Our target was an N-acetyltransferase from Micrococcales: MSEVLVNGEVPIVRDDAENNRYVIEAGSDRLGLIDYRLRGENIALIHTEVDKSKSVPGLARLLVTEALADARARGLGVLPYCPYVLHTIDRNREDFLDLVPEGRRAEFKLD

Our starting binder was a nanobody of 113 residues: QVQLQESGGGLVQAGGSLRLSCAASGNTNGISSMGWYRQAPGKEREFVAAIYVAGLTAYADSVKGRFTISRDNAKNTVYLQMNSLKPEDTAVYYCASLMNGYWGQGTQVTVSS

Modelled complex:
Amino acid sequence: MSEVLVNGEVPIVRDDAENNRYVIEAGSDRLGLIDYRLRGENIALIHTEVDKSKSVPGLARLLVTEALADARARGLGVLPYCPYVLHTIDRNREDFLDLVPEGRRAEFKLD
Amino acid sequence: QVQLQESGGGLVQAGGSLRLSCAASGNTNGISSMGWYRQAPGKEREFVAAIYVAGLTAYADSVKGRFTISRDNAKNTVYLQMNSLKPEDTAVYYCASLMNGYWGQGTQVTVSS
Repeated sequence: MSEVLVNGEVPIVRDDAENNRYVIEAGSDRLGLIDYRLRGENIALIHTEVDKSKSVPGLARLLVTEALADARARGLGVLPYCPYVLHTIDRNREDFLDLVPEGRRAEFKLD
Repeated sequence: QVQLQESGGGLVQAGGSLRLSCAASGNTNGISSMGWYRQAPGKEREFVAAIYVAGLTAYADSVKGRFTISRDNAKNTVYLQMNSLKPEDTAVYYCASLMNGYWGQGTQVTVSS
């Protein structure tokens, strides 16, 4: 059983669509973000960063995997330009490879 | 656009167990993070448990070791197994989609001594 509370607050990932980013927050604290751009039926995940002063183990993985799940829920394909997102998909292909459009997998070395 | 419906609440004696279910319906092509909250009369709604896509979980200190959150993605359903129930666990339990802010209508859990 894994546990990820931050200062007693549950981390929540949300789509900050006005700024084209997913954010992870606990209470009033911003813990990290993924910048993205929508490209037709796909979402390009460009850059991931976490607040090093407040980060706890697993927050970046939590942020990325929740964003990937949201993309699936929205029917979006994922273009993993961010190296951390690409690595997460590559290590967990059985869960996430289907998000990457089949015709784009070679570009990311996921074929 | 997503509807959440809790079930499984009821009356149980202290030390007993209940299993709550939260079924998601509507435009639900997968739901990311899900959670359980509860609200007792005269108290603020409080966090109980959360489950994330990668299998990470979070629990309030008051329920650790007694409650277990789980999910069945094929059924778009989240569960809360509640063991060793105490009168202090009496509350309306709400299911929530954490990312999108959808809430269920709640299910009453009453633990008698």

Let me walk you around the site, numbering each chain sequentially rather than by an antibody scheme. The target offered loop residues from S2 to P11, a strand beginning at I12, and a helical face carrying L62, A69, A73 and the acidic pair E66 and D70. The binder's CDR2 reached from the loop to the helix, CDR1 met the helix, and CDR3 lay against both strand and helix.

All the structures and binding effects here were computed, and it would take experiments to confirm them. Each candidate carried one swap in the binder and was compared with the best design so far, which I'll call the baseline.

## Candidate 1: M99F

What M99F did to predicted binding was essentially nothing. In CDR3, methionine had rested against the target's V13, E66 and D70. The broader phenylalanine ring kept V13 and D70, left E66, and reached R14, D15 and Y22. Elsewhere, binder Y52 came off target E66, and binder T57 lost its backbone-to-backbone hydrogen bond with target S2. Gains and losses may have cancelled, and the baseline stood.

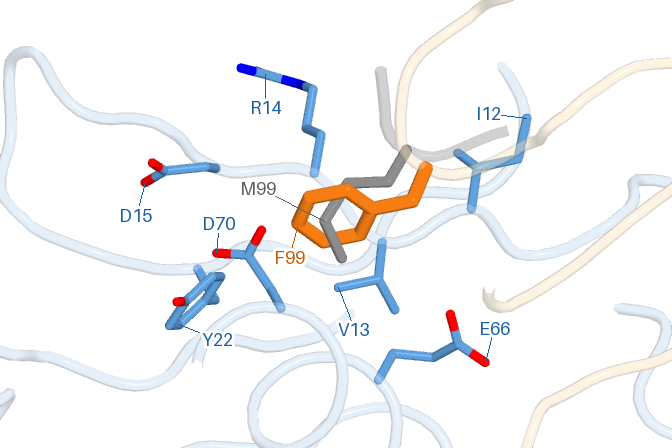
M99F beside target V13, R14, D15, Y22 and D70, with the old side chain gray, the new one orange and target residues blue. The close-ups each come from a single predicted structure, whose polar contacts are dashed; the text counts only contacts that most of the models share.

## Candidate 2: T57I

The binder with T57I was a predicted hit comparable to the baseline, and the swap was not kept. This CDR2 threonine had made backbone hydrogen bonds with the target's S2, E3 and V4. Isoleucine only grazed S2 and V4, and binder Y52 lost its contact with V4. That so little followed suggested that this backbone pairing contributed little.

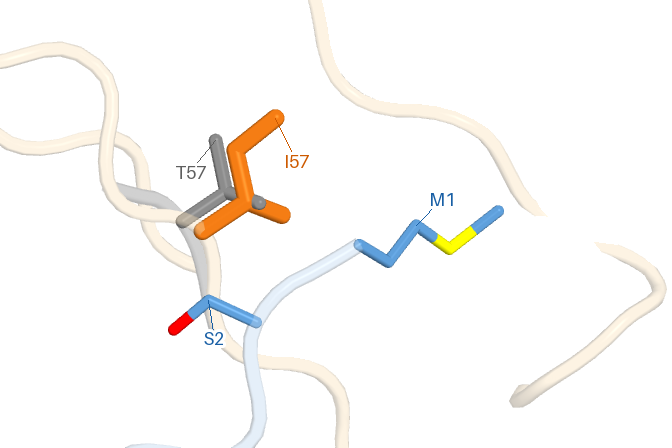
T57I with the target's M1 and S2.

## Candidate 3: S32D

The binder was altered by S32D, and its modelled grip was thereby loosened. Serine, in CDR1, had just brushed the target's E66 and A69. Aspartate found no lasting contact, and neighbouring S33 lost its backbone hydrogen bond to E66. A negative charge was probably unwelcome so near the acidic helix.

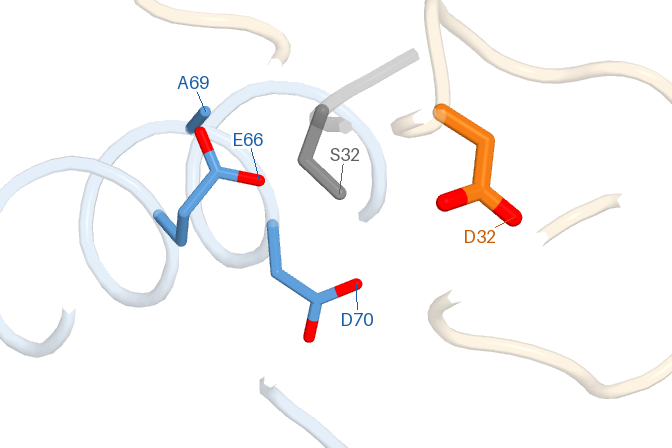
S32D near target E66, A69 and D70.

## Candidate 4: Y52A

Upon Y52A, the complex was predicted to form far less readily. Consider what this CDR2 tyrosine had been doing: it lay against the target's V4, P11, L62 and E66, and hydrogen-bonded to the backbone of P11. With alanine, the binder could not be placed reliably. Presumably a methyl group was much too small to bridge loop and helix.

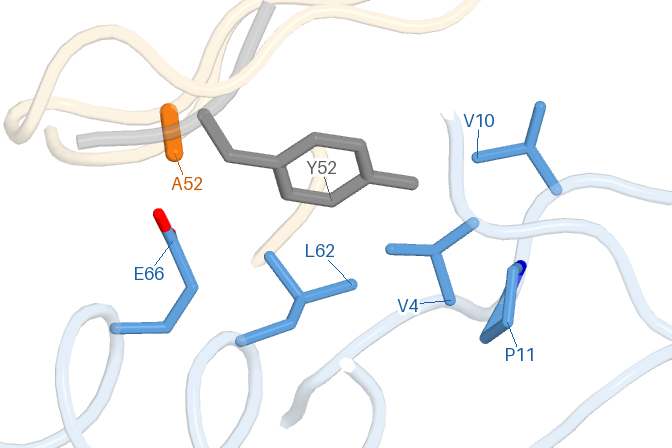
Y52A among target V4, V10, P11, L62 and E66.

## Candidate 5: Y52R

The Y52R variant was expected to lose affinity for the target. Arginine preserved the hydrogen bond to target P11 and the contact with L62, and even formed a salt bridge with E66. But the packing against V4 and P11 went, as did the backbone hydrogen bonds from binder S33 and V53 to E66. Pairing the charges apparently could not replace the fit of the ring.

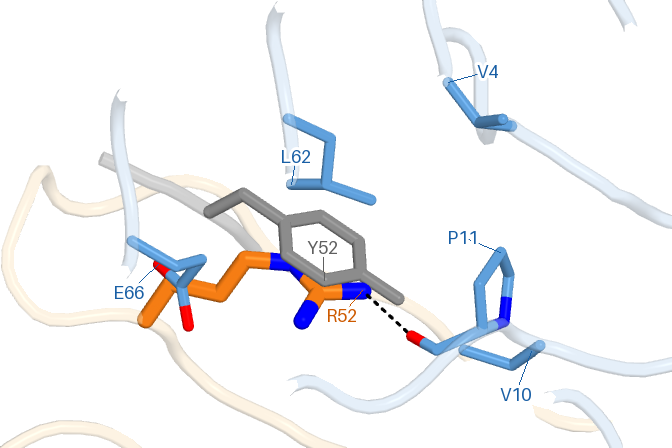
Y52R with target V4, P11, L62 and E66.

## Candidate 6: Y52N

The Y52N variant was assessed, and the computed verdict was strongly detrimental. No trustworthy arrangement of the complex emerged, so there were no new contacts to read. Asparagine can form hydrogen bonds, but it likely lacked the reach and aromatic surface that tyrosine had offered the target's P11 and L62.

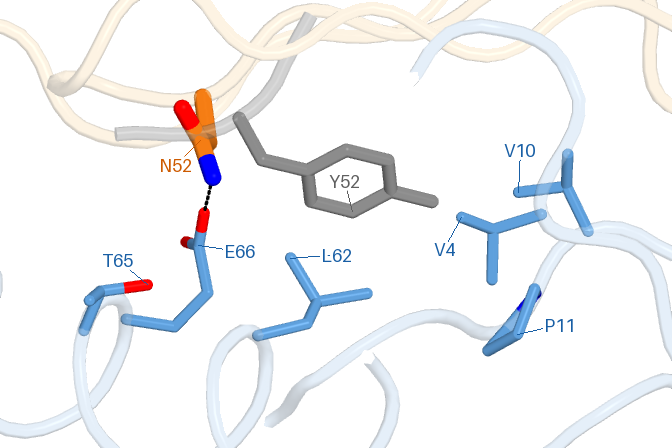
Y52N amid target V4, P11, L62, T65 and E66.

## Candidate 7: V53K

What V53K did to predicted binding was reduce it. This CDR2 valine had nestled against the target's E66 and A69 while its backbone hydrogen-bonded to E66. Lysine hardly met E66 and made no salt bridge, although binder S32 picked up a hydrogen bond there. A compact, nonpolar side chain seemed to suit this spot better than a long, charged one.

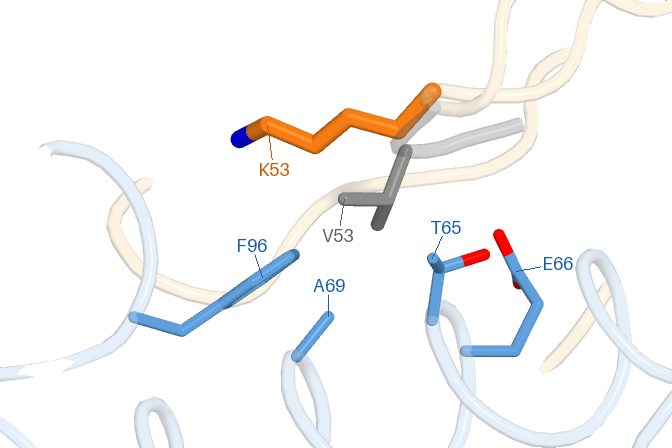
V53K alongside target T65, E66, A69 and F96.

## Candidate 8: S33R

With S33R, the binder was a far weaker predicted hit than the baseline. Serine, in CDR1, had engaged the target's E66 through both its side chain and its backbone. You might expect arginine to suit a glutamate, yet the model gave no dependable placement. My reading is that there was too little room for it.

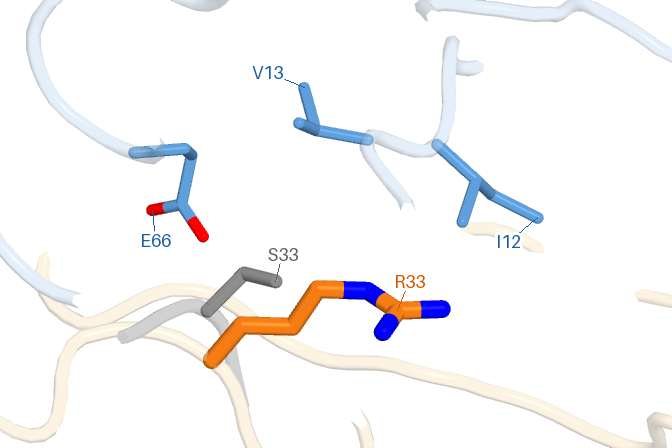
S33R with target I12, V13 and E66.

## Candidate 9: S33D

The binder was altered by S33D, which greatly loosened its computed grip. Again the way it sat on the target was unresolved. Aspartate would have put a carboxylate where serine had hydrogen-bonded to target E66, plausibly turning attraction into repulsion. The starting design remained our baseline.

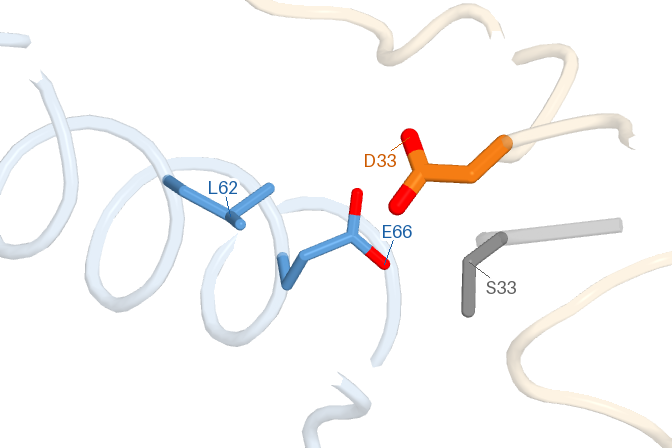
S33D next to target L62 and E66.

## Candidate 10: S32Y

Upon S32Y, the modelled complex formed more readily, and this became the new baseline. Where serine had only skimmed the target's E66 and A69, tyrosine settled against A73, whose small side chain can leave room for a ring. That packing apparently outweighed the loss of backbone hydrogen bonds between binder S33 and target E66, and between binder T57 and target S2.

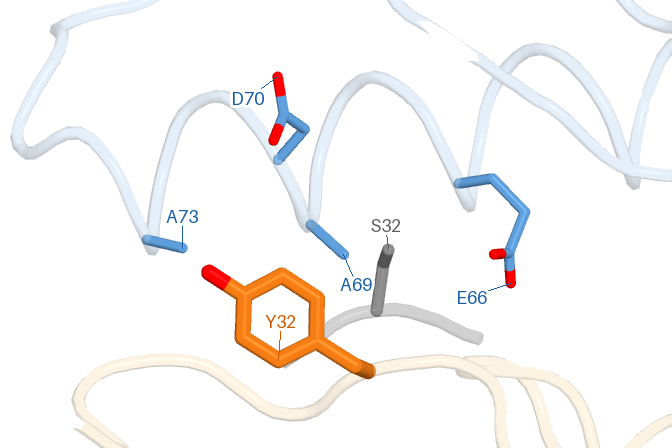
S32Y beside target E66, A69, D70 and A73.

## Candidate 11: S33N

With Y32 carried forward, the S33N variant was predicted to lose a great deal of affinity. Asparagine still touched the target's E66, but serine's hydrogen bond was gone. Other contacts rearranged too: binder F47 left target L5 and binder A54 left target T65, while new ones formed elsewhere. Even a modestly larger polar residue seemed unable to reproduce serine's geometry.

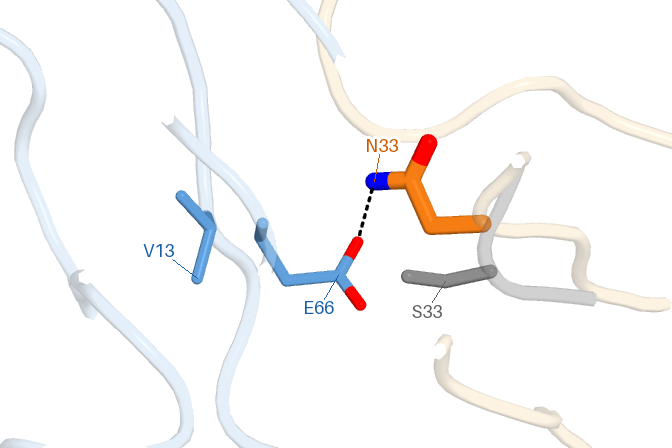
S33N with target V13 and E66.

## Candidate 12: Y52N

Y52N was assessed on the Y32 baseline, and the computed verdict was severely detrimental. The tyrosine at 52 had still been hydrogen-bonding to target P11 and leaning on L62 and E66. Without it, the binder's position was once more uncertain. The added ring in CDR1 evidently could not stand in for the one in CDR2.

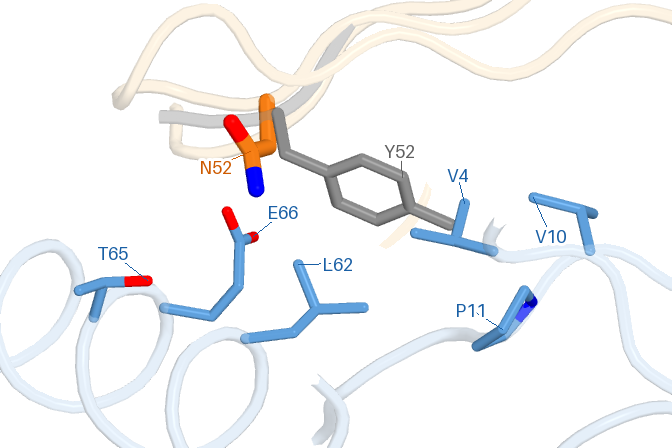
Y52N, with the variant laid onto the earlier design's pose, among target V4, P11, L62 and E66.

## Candidate 13: L98N

What L98N did to predicted binding was cut it sharply. In CDR3, leucine had made a hydrophobic contact with the target's I12. With asparagine, the binder shifted, leaving that residue only glancing off target A73. Binder Y32 gained contacts along the helix, but F47, V53 and A54 each lost packing. I'd infer that leucine had helped hold the nanobody in register.

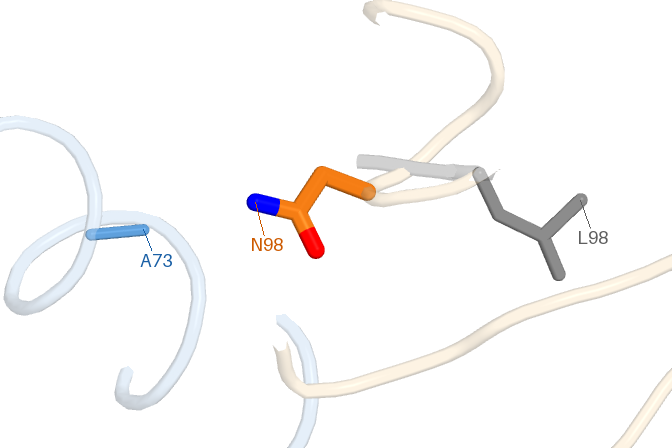
L98N near target A73, with the old binder laid onto the new pose.

## Candidate 14: S33Y

The binder with S33Y came out as a much weaker predicted hit. The small hydroxyl-bearing residue that had bonded to target E66 gave way to a bulky one, and no credible binding geometry was found. Keeping a hydroxyl was apparently not enough when it sat at the far end of a ring.

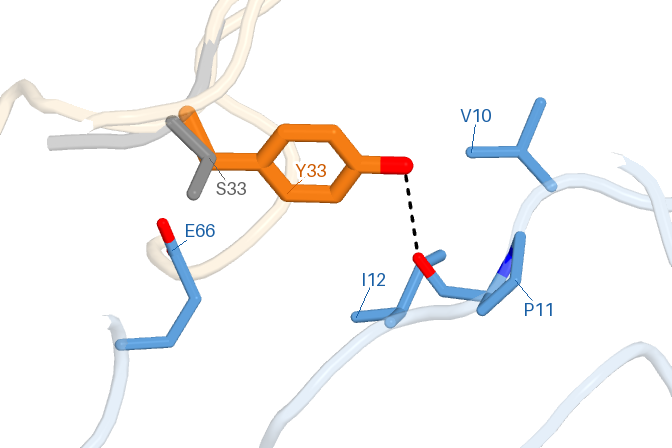
S33Y among target V10, P11, I12 and E66.

## Candidate 15: G30Y

The binder was altered by G30Y, and its modelled grip stayed about as it was. Glycine, in CDR1, had scarcely reached the target's A73, whereas tyrosine lay against it and hydrogen-bonded to its backbone. Binder Y32, however, gave up A73 for A69 and a hydrogen bond to D70, while binder V53 lost A69. This looked more like a redistribution of contacts than a gain, and glycine stayed.

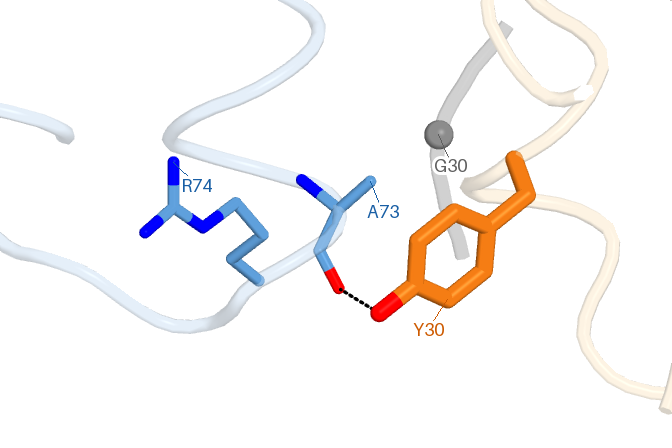
G30Y beside target A73 and R74, with the old binder laid onto the new pose.

## Candidate 16: M99F

Upon M99F, now on the Y32 baseline, the complex was predicted to form more readily, and the swap was kept. As before, phenylalanine retained the target's V13 and D70 and traded E66 for R14, D15 and Y22. This time no contacts were lost elsewhere, and binder Y32 gained a hydrogen bond to D70. Either difference might explain why a previously neutral swap now helped.

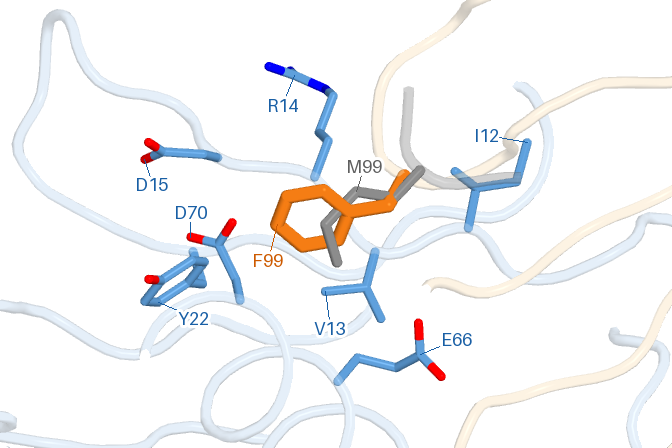
M99F with target V13, R14, D15, Y22, E66 and D70.

## What the target favored

The best design overall carried S32Y and M99F. It was predicted to bind better than the start, with a confidently modelled interface.

Here was its sequence: QVQLQESGGGLVQAGGSLRLSCAASGNTNGIYSMGWYRQAPGKEREFVAAIYVAGLTAYADSVKGRFTISRDNAKNTVYLQMNSLKPEDTAVYYCASLFNGYWGQGTQVTVSS

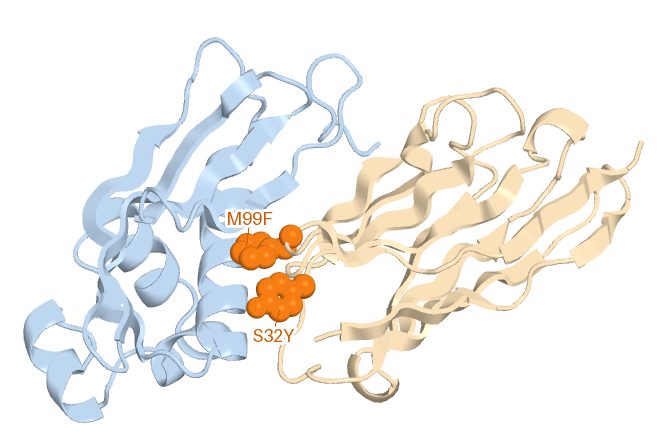
The whole final complex, with the target pale blue, the binder pale orange and the side chains that differ from the start as orange spheres.

So what should you take home? At the centre, the predictions favored tyrosine at binder position 52, spanning the target's P11 and L62, and a small serine at 33, hydrogen-bonded to target E66. They favored nonpolar packing from valine at 53 against the helix and from leucine at 98 against target I12. The gains came from aromatic rings: tyrosine at 32 against target A73 and D70, and, once that was present, phenylalanine at 99 across the strand residues V13 to D15 and Y22. Binder positions 30 and 57 tolerated the swaps tried, without benefit.

The predictions argued against acidic residues at 32 or 33, anything larger than serine at 33, giving up the ring at 52, and a polar replacement at 98. Nor did the acidic helix reward positive charge at 33, 52 or 53. What they favored was close fit around E66, with aromatic packing added on the surface nearby.